Student: What are we trying to bind? The target, ribonuclease P/MRP protein subunit POP5 from Chalcidoidea, possibly just one domain of it, reads: MVRYKNRYITIQVSSKKEKFANKPLNLKPQAVHEAIQKKVLEMYGDYGIAAIKAGFSAKYCNAHTRIALIKIRHGPHMFLLKALPKINDVGGNHVNVKIMYIGATMKHCFIFIKNYQREKLQSMWKEMKNDNERKELEKALMTMDPAMKDLL
The starting minibinder, 90 residues long, reads: MIEELIEGYSPADQRMLRRFFERYRAFFEARGKLELFERYLEQLRRLRERNGGRAVSWNALFPIILQILDAAFMAAFEAEEAEEEEEENQ

Co-folded model of the target and the binder:
Amino acid sequence: MVRYKNRYITIQVSSKKEKFANKPLNLKPQAVHEAIQKKVLEMYGDYGIAAIKAGFSAKYCNAHTRIALIKIRHGPHMFLLKALPKINDVGGNHVNVKIMYIGATMKHCFIFIKNYQREKLQSMWKEMKNDNERKELEKALMTMDPAMKDLL
Amino acid sequence: MIEELIEGYSPADQRMLRRFFERYRAFFEARGKLELFERYLEQLRRLRERNGGRAVSWNALFPIILQILDAAFMAAFEAEEAEEEEEENQ
């Protein structure tokens, strides 16, 4: 039995419009997947697409933190390291994409995401001043677990 | 009981906490981990008991909320890991 070596890339997607940069962004796994494929095709052609095809998937997306987790085979992941920062459109939104963490195991990436989300929630709680921010904290509490679609 | 644990907070906070606890009870129950969720509620009950039966401060409550979220995140990860292991073995 052959065990595949994977890489797990944690990214954050932010609107290029500064006033919306910290606002929730509806990140669907398919939109993230398609944006990556489009950029890889643009930069590397059919060769790049063929190289990443096996084992490439989006494993997690969160609209509130705008974090996505990408699984890809070790080796072909090098195409994504170059392509990801150059993505400027996801699902019709003008965006910047930042690589936050790269892990050899899904567990380490999930721990990274969990800790990031915990810190975000603590900050939102400490800085809550009005009813609108209370509503945003409530939404965050309900949408910060990795199985969001199972909960909604 | 969730109603006992949220007694004494503002009506808005009670609505938010009720929704939160009910949602995550269902989440853990669906994954066979209801006992783990109930341990977190018991921790809150004990804090409330030490506080003379009154609602504990948000500073004391929020860490338990965060622990529930951490456990939910890791429970979802365990399910994802098991699914990947099954796929790799086929």
């Amino acid at each position: 039995m052959v065990r595949y070596k994977n890489r797990y890339i944690t990214i954050q997607v932010s609107s290029k419009k500064e006033k919306f940069a910290n606002k929730p962004l509806n990140l669907k796994p398919q939109a993230v997947h398609e944006a990556i494929q489009k950029k890889v095709l643009e930069m590397y052609g059919d060769y790049g697409i063929a190289a990443i095809k096996a084992g490439f998937s989006a494993k997690y997306c969160n609209a509130h933190t705008r974090i996505a987790l990408i699984k890809i085979r070790h080796g072909p992941h090098m195409f994504l390291l170059k392509a990801l920062p150059k993505i400027n459109d996801v699902g019709g939104n003008h965006v910047n994409v930042k690589i936050m963490y790269i892990g050899a195991t899904m567990k380490h990436c999930f721990i990274f995401i969990k800790n990031y989300q915990r810190e975000k929630l603590q900050s939102m709680w400490k800085e809550m001043k009005n009813d609108n921010e209370r509503k945003e904290l409530e939404k965050a509490l309900m949408t910060m677990d990795p199985a969001m679609k199972d909960l909604l | 009981m969730i109603e006992e644990l949220i007694e004494g907070y503002s009506p808005a906070d009670q609505r938010m906490l009720r929704r939160f606890f009910e949602r995550y009870r269902a989440f853990f129950e669906a994954r066979g981990k209801l006992e783990l969720f109930e341990r977190y509620l018991e921790q809150l009950r004990r804090l409330r008991e030490r506080n003379g039966g009154r609602a504990v401060s948000w500073n004391a409550l929020f860490p338990i909320i965060l622990q529930i979220l951490d456990a939910a995140f890791m429970a979802a990860f365990e399910a994802e890991e098991a699914e990947e292991e099954e796929e790799e073995n086929q």

Tutor: POP5 is a protein subunit of RNase P and RNase MRP, enzymes that process RNA. Everything here, structures and outcomes alike, is computed; nothing has been measured at the bench.

Student: What does its site look like?

Tutor: It mixes grease with positive charge. One target helix offers Met106, Phe110, Ile113, Leu121 and Trp125, with Lys114 and Arg118 among them. A second helix adds Arg134, Leu137, Leu141 and Met142. Strands bring Lys59, Tyr60, Lys71 and Arg73, and a loop holds Asp145 and Pro146. The binder lays two helices here: helix 2, with Asp13 to Tyr24, and helix 4, from Trp58 to Glu88.

Student: I'm planning to introduce Glu81Asp/Glu88Gly, both on helix 4. What happens to binding?

Tutor: Predicted binding decreases. In the parent, the binder's Glu88 forms salt bridges with target Lys71 and Arg73. Gly88 has no side chain to do so and only grazes Tyr4. Residue 81 stays at the edge of Met106 either way. Losing an acid beside two basic residues is a likely reason.

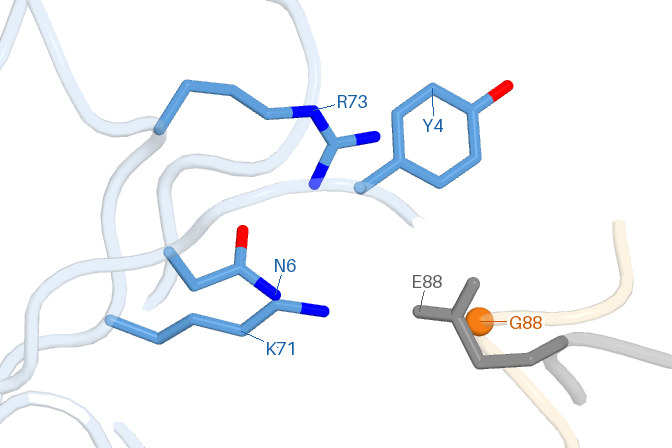
Glu88Gly near target Tyr4, Asn6, Lys71 and Arg73, with the old side chain in gray, the new one in orange and the target's residues in blue. These views use one predicted model apiece and draw its polar contacts as dashes; the text counts only contacts that most of the models share.

Student: Could Phe62His/Glu80Val give the binder a tighter hold on the target?

Tutor: No, a looser hold is predicted. Phe62 lies against Leu121, Gln122 and Trp125 of the target; His62 keeps only Trp125. Glu80 gives up its salt bridge with Lys59, and Val80 rests on Phe110 instead. The whole pose also shifts, so the two swaps can't be judged separately, but a smaller, more polar ring probably suits this greasy patch less well.

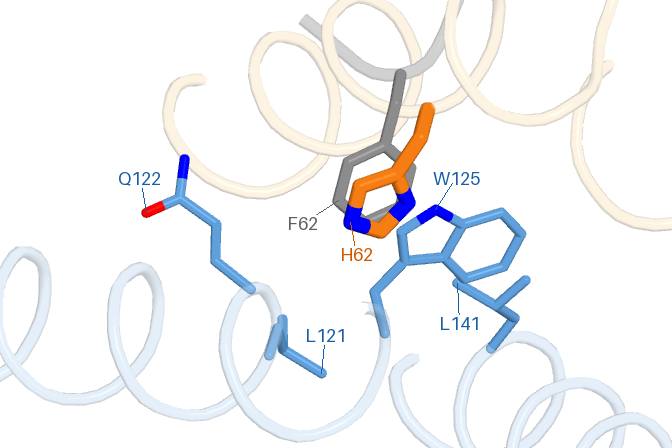
Phe62His near target Leu121, Gln122, Trp125 and Leu141.

Student: What is the expected binding outcome of Arg23Tyr/Phe73His?

Tutor: Probably diminished binding. Phe73, mid-helix 4, sits among Tyr60, Phe110, Ile113, Lys114 and Pro146. His73 keeps Lys114 and Pro146 and gains a hydrogen bond to Gln117, but loses the other three. On helix 2, Tyr23 still meets Met142 but not Leu152. The polar ring at 73 is perhaps a poor trade in a mostly hydrophobic pocket.

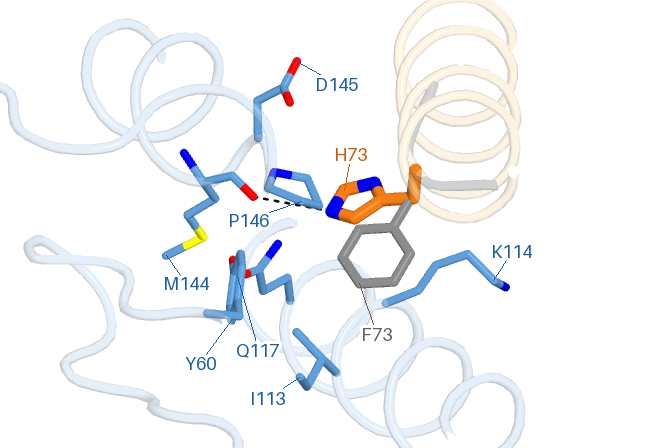
Phe73His near target Tyr60, Ile113, Lys114, Gln117, Met144, Asp145 and Pro146.

Student: I'm planning to introduce Pro63Glu/Phe73Leu. What happens to binding?

Tutor: Predicted binding increases, so both swaps join the parent. Pro63 has no steady contact with the target, while Glu63 forms a salt bridge with Arg118. Leu73 keeps Tyr60, Phe110, Ile113 and Lys114, giving up only Pro146. The new pairing of opposite charges may help, though the mutant doesn't separate the two swaps.

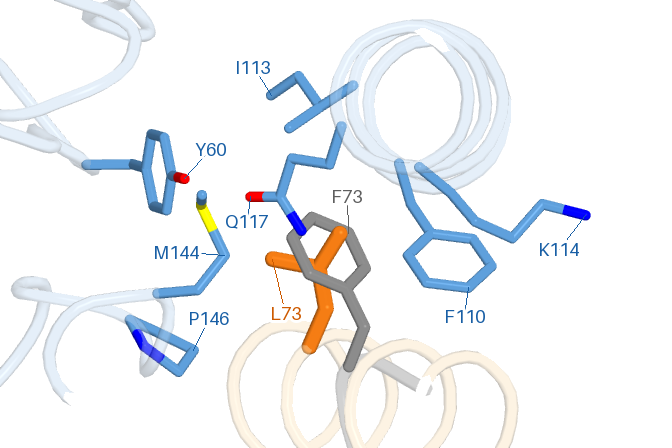
Phe73Leu near target Tyr60, Phe110, Ile113, Lys114, Gln117, Met144 and Pro146.

Student: Could Gln67Lys/Glu88Asp tighten the hold of this new parent?

Tutor: No, the model expects a looser hold. Gln67 only brushes Arg118, and Lys67 has no steady contact. Glu88 now hovers near Asn6, Lys71 and Arg73, whereas the shorter Asp88 merely skims Arg3. Over on helix 2, Arg23 loses a salt bridge with Asp145. Asp88's shorter reach may contribute.

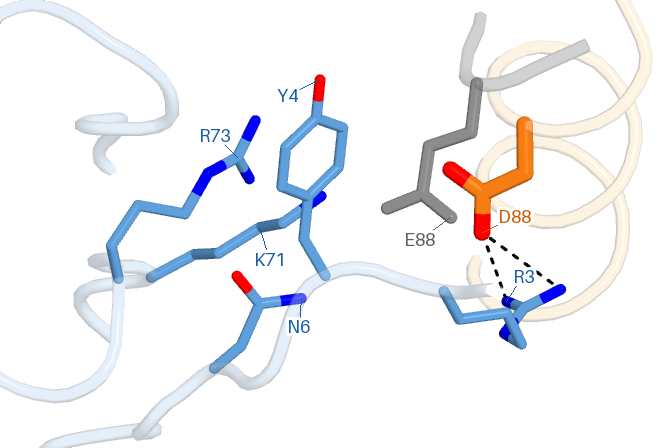
Glu88Asp near target Arg3, Tyr4, Asn6, Lys71 and Arg73.

Student: What is the expected binding outcome of Phe77Tyr/Glu88Met?

Tutor: Probably unchanged binding, so the parent stays. Tyr77 holds Met106 and Phe110 as Phe77 does, and adds Lys107. Met88 gives up the light contacts with Asn6, Lys71 and Arg73 for a faint one with Arg3. Tyr24 loses its touch on Asp145. Keeping an aromatic ring at 77 probably preserves most of that contact.

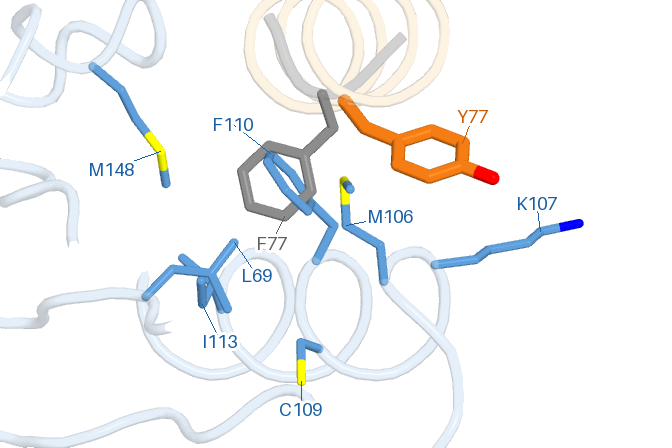
Phe77Tyr near target Leu69, Met106, Lys107, Cys109, Phe110, Ile113 and Met148.

Student: I'm planning to introduce Arg31Leu/Leu73Phe. What happens to binding?

Tutor: Predicted binding decreases. Phe73 keeps all of Leu73's contacts and regains Pro146, so its own list looks fuller. Residue 31, at the far end of helix 2, has no steady contact before or after. Elsewhere, Phe20 loses Leu141, and Arg23 and Tyr24 lose hydrogen bonds to the target's backbone. The contacts don't show which swap is responsible.

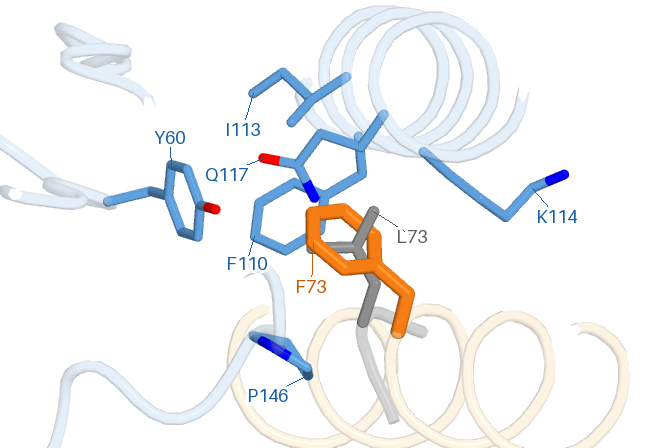
Leu73Phe near target Tyr60, Phe110, Ile113, Lys114, Gln117 and Pro146.

Student: Could Glu81Lys/Glu84Arg give the binder a tighter hold on the target?

Tutor: No, a looser hold is predicted. Glu84 makes salt bridges with Lys59 and Lys71 and a hydrogen bond to Tyr8. Arg84 retains only its packing against Met106. Lys81 stays at Met106's margin, as Glu81 does. Putting positive charge near two target lysines likely causes repulsion.

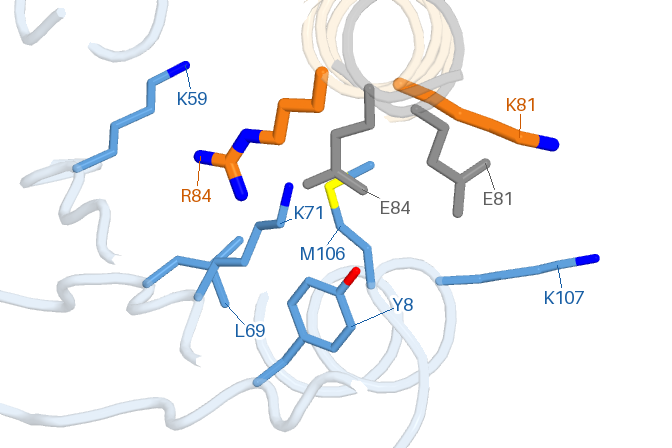
Glu84Arg and Glu81Lys near target Tyr8, Lys59, Leu69, Lys71, Met106 and Lys107.

Student: What is the expected binding outcome of Leu66Ile/Leu73Met?

Tutor: Probably much diminished binding. Leu66 touches Arg118, Leu121 and Gln122; Ile66 loses Gln122. Met73 drops Tyr60 and picks up Pro146. Tyr24 also loses its hydrogen bonds to the backbone of Leu141 and Asp145. These changes look modest beside so large a predicted drop, and the contacts don't fully explain it.

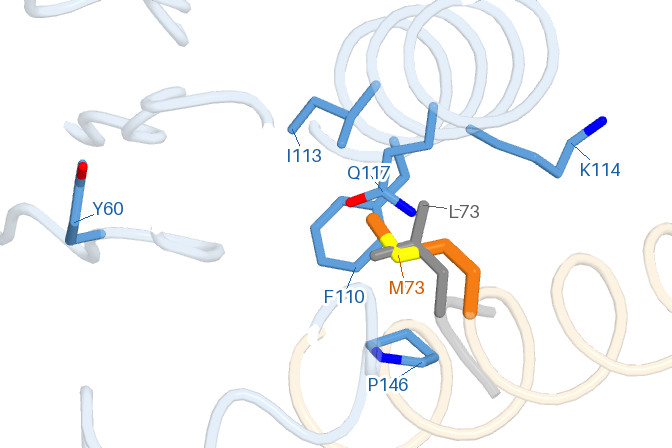
Leu73Met near target Tyr60, Phe110, Ile113, Lys114, Gln117 and Pro146.

Student: I'm planning to introduce Asp13Glu/Gln67Lys. What happens to binding?

Tutor: Predicted binding decreases. Asp13, near the start of helix 2, forms a salt bridge with Arg134, but Glu13 only grazes it. Lys67 stays at the fringe of Arg118, like Gln67. The charge at 13 is unchanged, so side-chain length may matter there, while Lys67 places a positive charge near another.

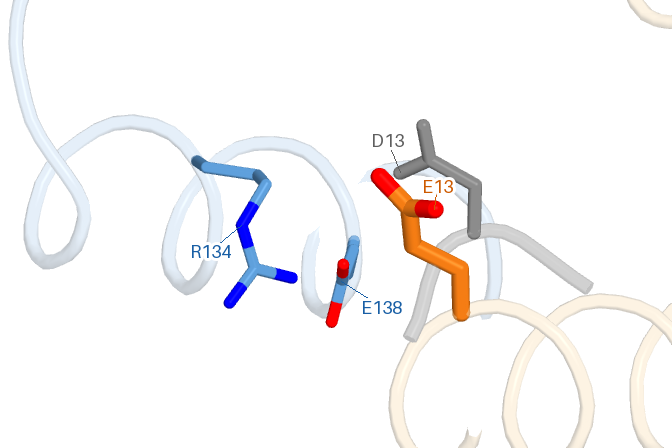
Asp13Glu near target Arg134 and Glu138.

Student: Could Asp70Glu/Ala76Phe give a tighter hold?

Tutor: Yes, a tighter hold is predicted, and both swaps enter the parent. Glu70 keeps Asp70's salt bridge with Arg118 and its contact with Lys114. Ala76 reaches only Pro146; Phe76 covers Tyr60, Pro146 and Ala147. The larger hydrophobic surface at 76 is a plausible source of the gain, but the swaps aren't tested apart.

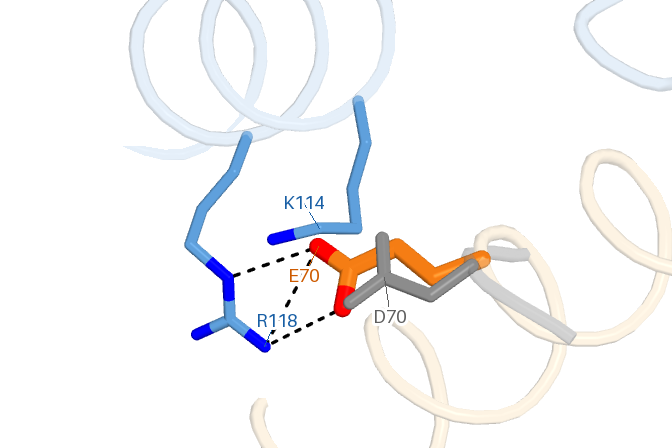
Asp70Glu near target Lys114 and Arg118.

Student: What is the expected binding outcome of Arg31Met/Glu80Asp?

Tutor: Probably diminished binding. Asp80 still forms the salt bridge with Lys59 and touches Met106. However, its neighbor Glu84 loses its packing on both of those residues. Met31 trades a faint touch on Ala147 for one on Leu151. Asp80's shorter side chain may fit less well, but the direct contacts give no firm reason.

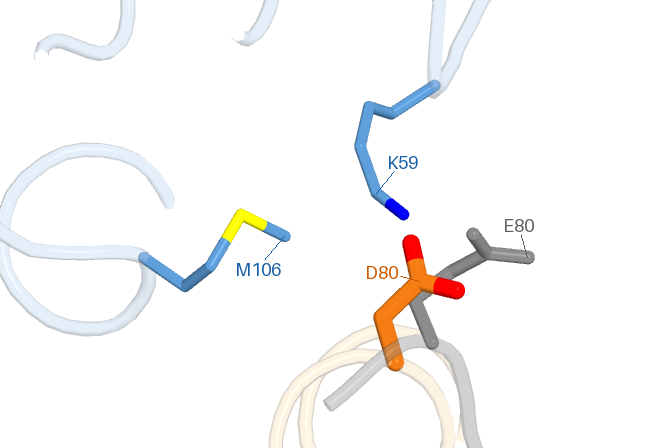
Glu80Asp near target Lys59 and Met106.

Student: I'm planning to introduce Asn59Asp/Glu70Phe. What happens to binding?

Tutor: Predicted binding decreases. Phe70 still lies on Lys114 and Arg118, but the salt bridge with Arg118 is gone. Asp59 remains at the edge of Trp125, now near Lys126 too. Helix 2 gains contacts, including a salt bridge from Arg19 to Glu138, while Leu66 loses Leu121 and Gln122. Removing an acid between two basic residues is a likely cost.

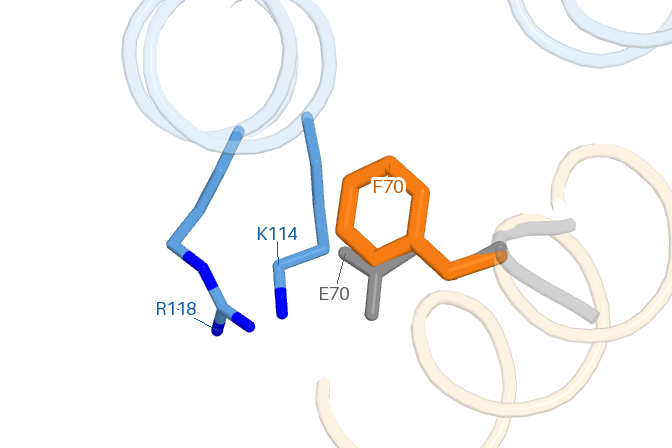
Glu70Phe near target Lys114 and Arg118.

Student: Could Glu63Pro/Glu80Phe give the binder a tighter hold on the target?

Tutor: No, a looser hold is predicted. Pro63 loses the salt bridge with Arg118. Phe80 gives up the one with Lys59, though it spreads over Lys59, Tyr60, Met106 and Phe110. Leu73 loses Tyr60 and Phe110 in turn. The added grease apparently doesn't repay two lost charge pairs.

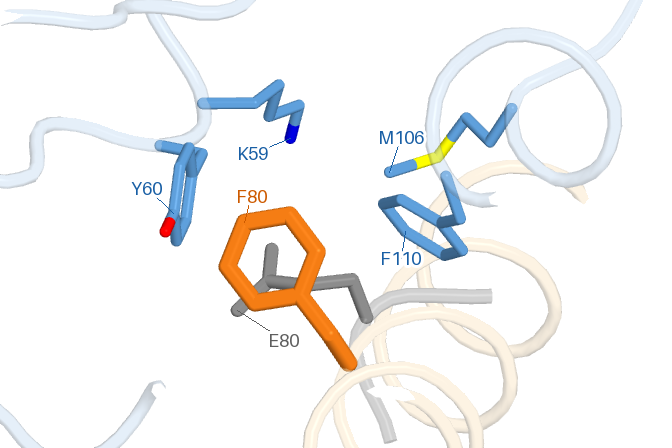
Glu80Phe near target Lys59, Tyr60, Met106 and Phe110.

Student: What is the expected binding outcome of Arg31Glu/Leu73Phe?

Tutor: Probably diminished binding. Phe73 retains Tyr60, Phe110, Ile113 and Lys114 but loses Pro146. Arg31's slight touch on Ala147 disappears with Glu31. Nearby, Phe62 loses Gln122 and Phe77 loses Tyr60. The bulkier ring may disturb its neighbors, but the paired swap leaves that uncertain.

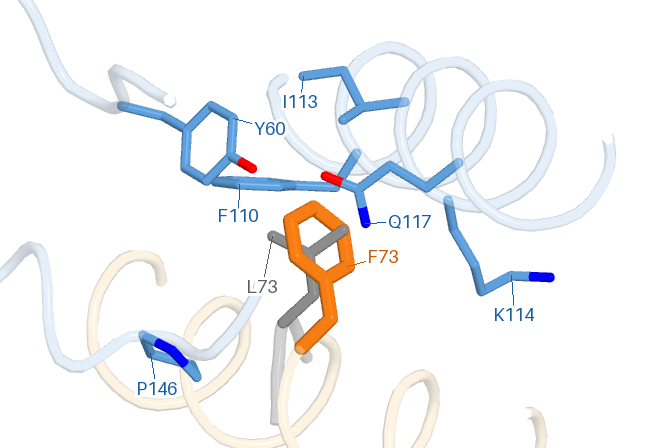
Leu73Phe near target Tyr60, Phe110, Ile113, Lys114, Gln117 and Pro146.

Student: I'm planning to introduce Tyr24Phe/Glu84Asp. What happens to binding?

Tutor: Predicted binding increases, and both swaps carry forward. Phe24 loses Tyr24's hydrogen bonds to the backbone of Leu141 and Asp145 but still covers Asp145. Asp84 drops Tyr8 and Met106 yet keeps its salt bridges with Lys59 and Lys71. Glu88 gains one with Arg73. Asp84's retained charge fits the result, but the contacts don't explain the improvement.

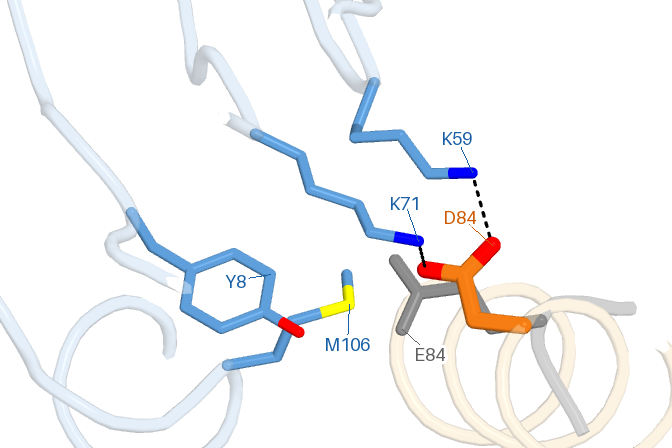
Glu84Asp near target Tyr8, Lys59, Lys71 and Met106.

Student: Could Met16Arg/Arg19Asn, both on helix 2, give a tighter hold?

Tutor: No, a much looser hold is predicted. Met16 rests on Glu138 and Leu141. Arg16 instead lands near Lys139, a like charge, and touches Met142. Asn19 loses Arg19's contact with Met142, and Asp13's salt bridge with Arg134 vanishes too. Repulsion at Lys139 is a likely contributor.

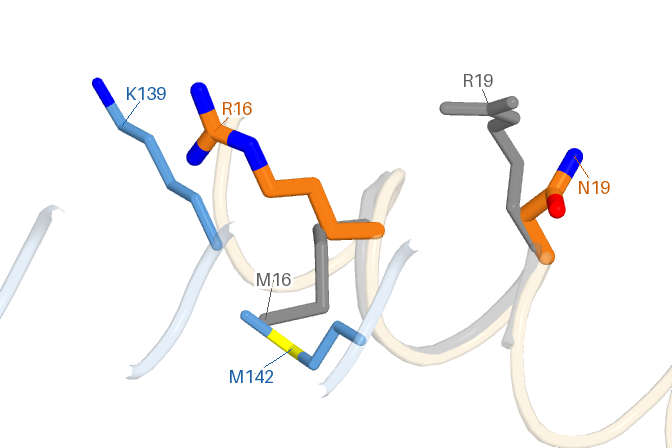
Met16Arg and Arg19Asn near target Lys139 and Met142, with the old binder laid onto the new pose.

Student: What is the expected binding outcome of Arg23Asn/Phe62Met?

Tutor: Probably diminished binding. Met62 keeps Leu121, Gln122 and Trp125 but loses Leu137. Asn23 holds Met142 and adds Met148, while Ala12's backbone hydrogen bond to Arg134 disappears. Losing the aromatic ring at 62 may weaken the fit in this greasy patch.

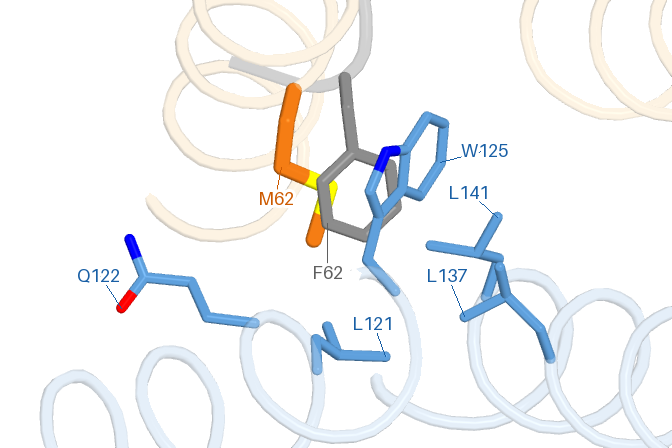
Phe62Met near target Leu121, Gln122, Trp125, Leu137 and Leu141.

Student: So which design finishes on top?

Tutor: The parent carrying Pro63Glu, Phe73Leu, Asp70Glu, Ala76Phe, Tyr24Phe and Glu84Asp. It is predicted to bind far better than the start, with a confidently modelled interface. Its sequence is: MIEELIEGYSPADQRMLRRFFERFRAFFEARGKLELFERYLEQLRRLRERNGGRAVSWNALFEIILQILEAALMAFFEAEEAEDEEEENQ

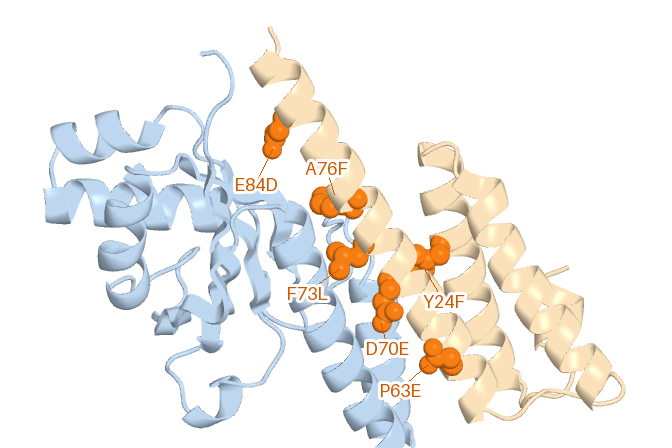
The whole final complex, with the target in pale blue, the binder in pale orange and the side chains that differ from the start as orange spheres.

Student: What does this target want from a binder?

Tutor: The predictions favor acids facing its basic residues: Asp13 for Arg134, Glu63 and Glu70 for Arg118, Glu80 for Lys59, and Asp84 for Lys59 and Lys71. Length seems to matter as well as charge, since Glu13 and Asp80 both appear in weaker mutants. Glu88 can pair with Lys71 and Arg73, but its case is less certain: Gly and Asp come with losses, yet Met comes with no clear change.

Between the charges, the site wants hydrophobic side chains. Phe62 serves the Leu121 and Trp125 patch better than His or Met in the mutants tried. Leu73 is favored among Tyr60, Phe110 and Ile113, where His, Met and Phe all fare worse. Phe76 covers Tyr60 and Pro146, Phe77 sits by Met106 and Phe110, and on helix 2 Met16 meets Leu141.

What to avoid is positive charge near the target's lysines and arginines, as with Arg84 or Arg16, and grease that replaces a working acid, as with Phe70 or Phe80. Every mutant here pairs two swaps, so each lesson about a single position is a lead to test alone, not a settled rule.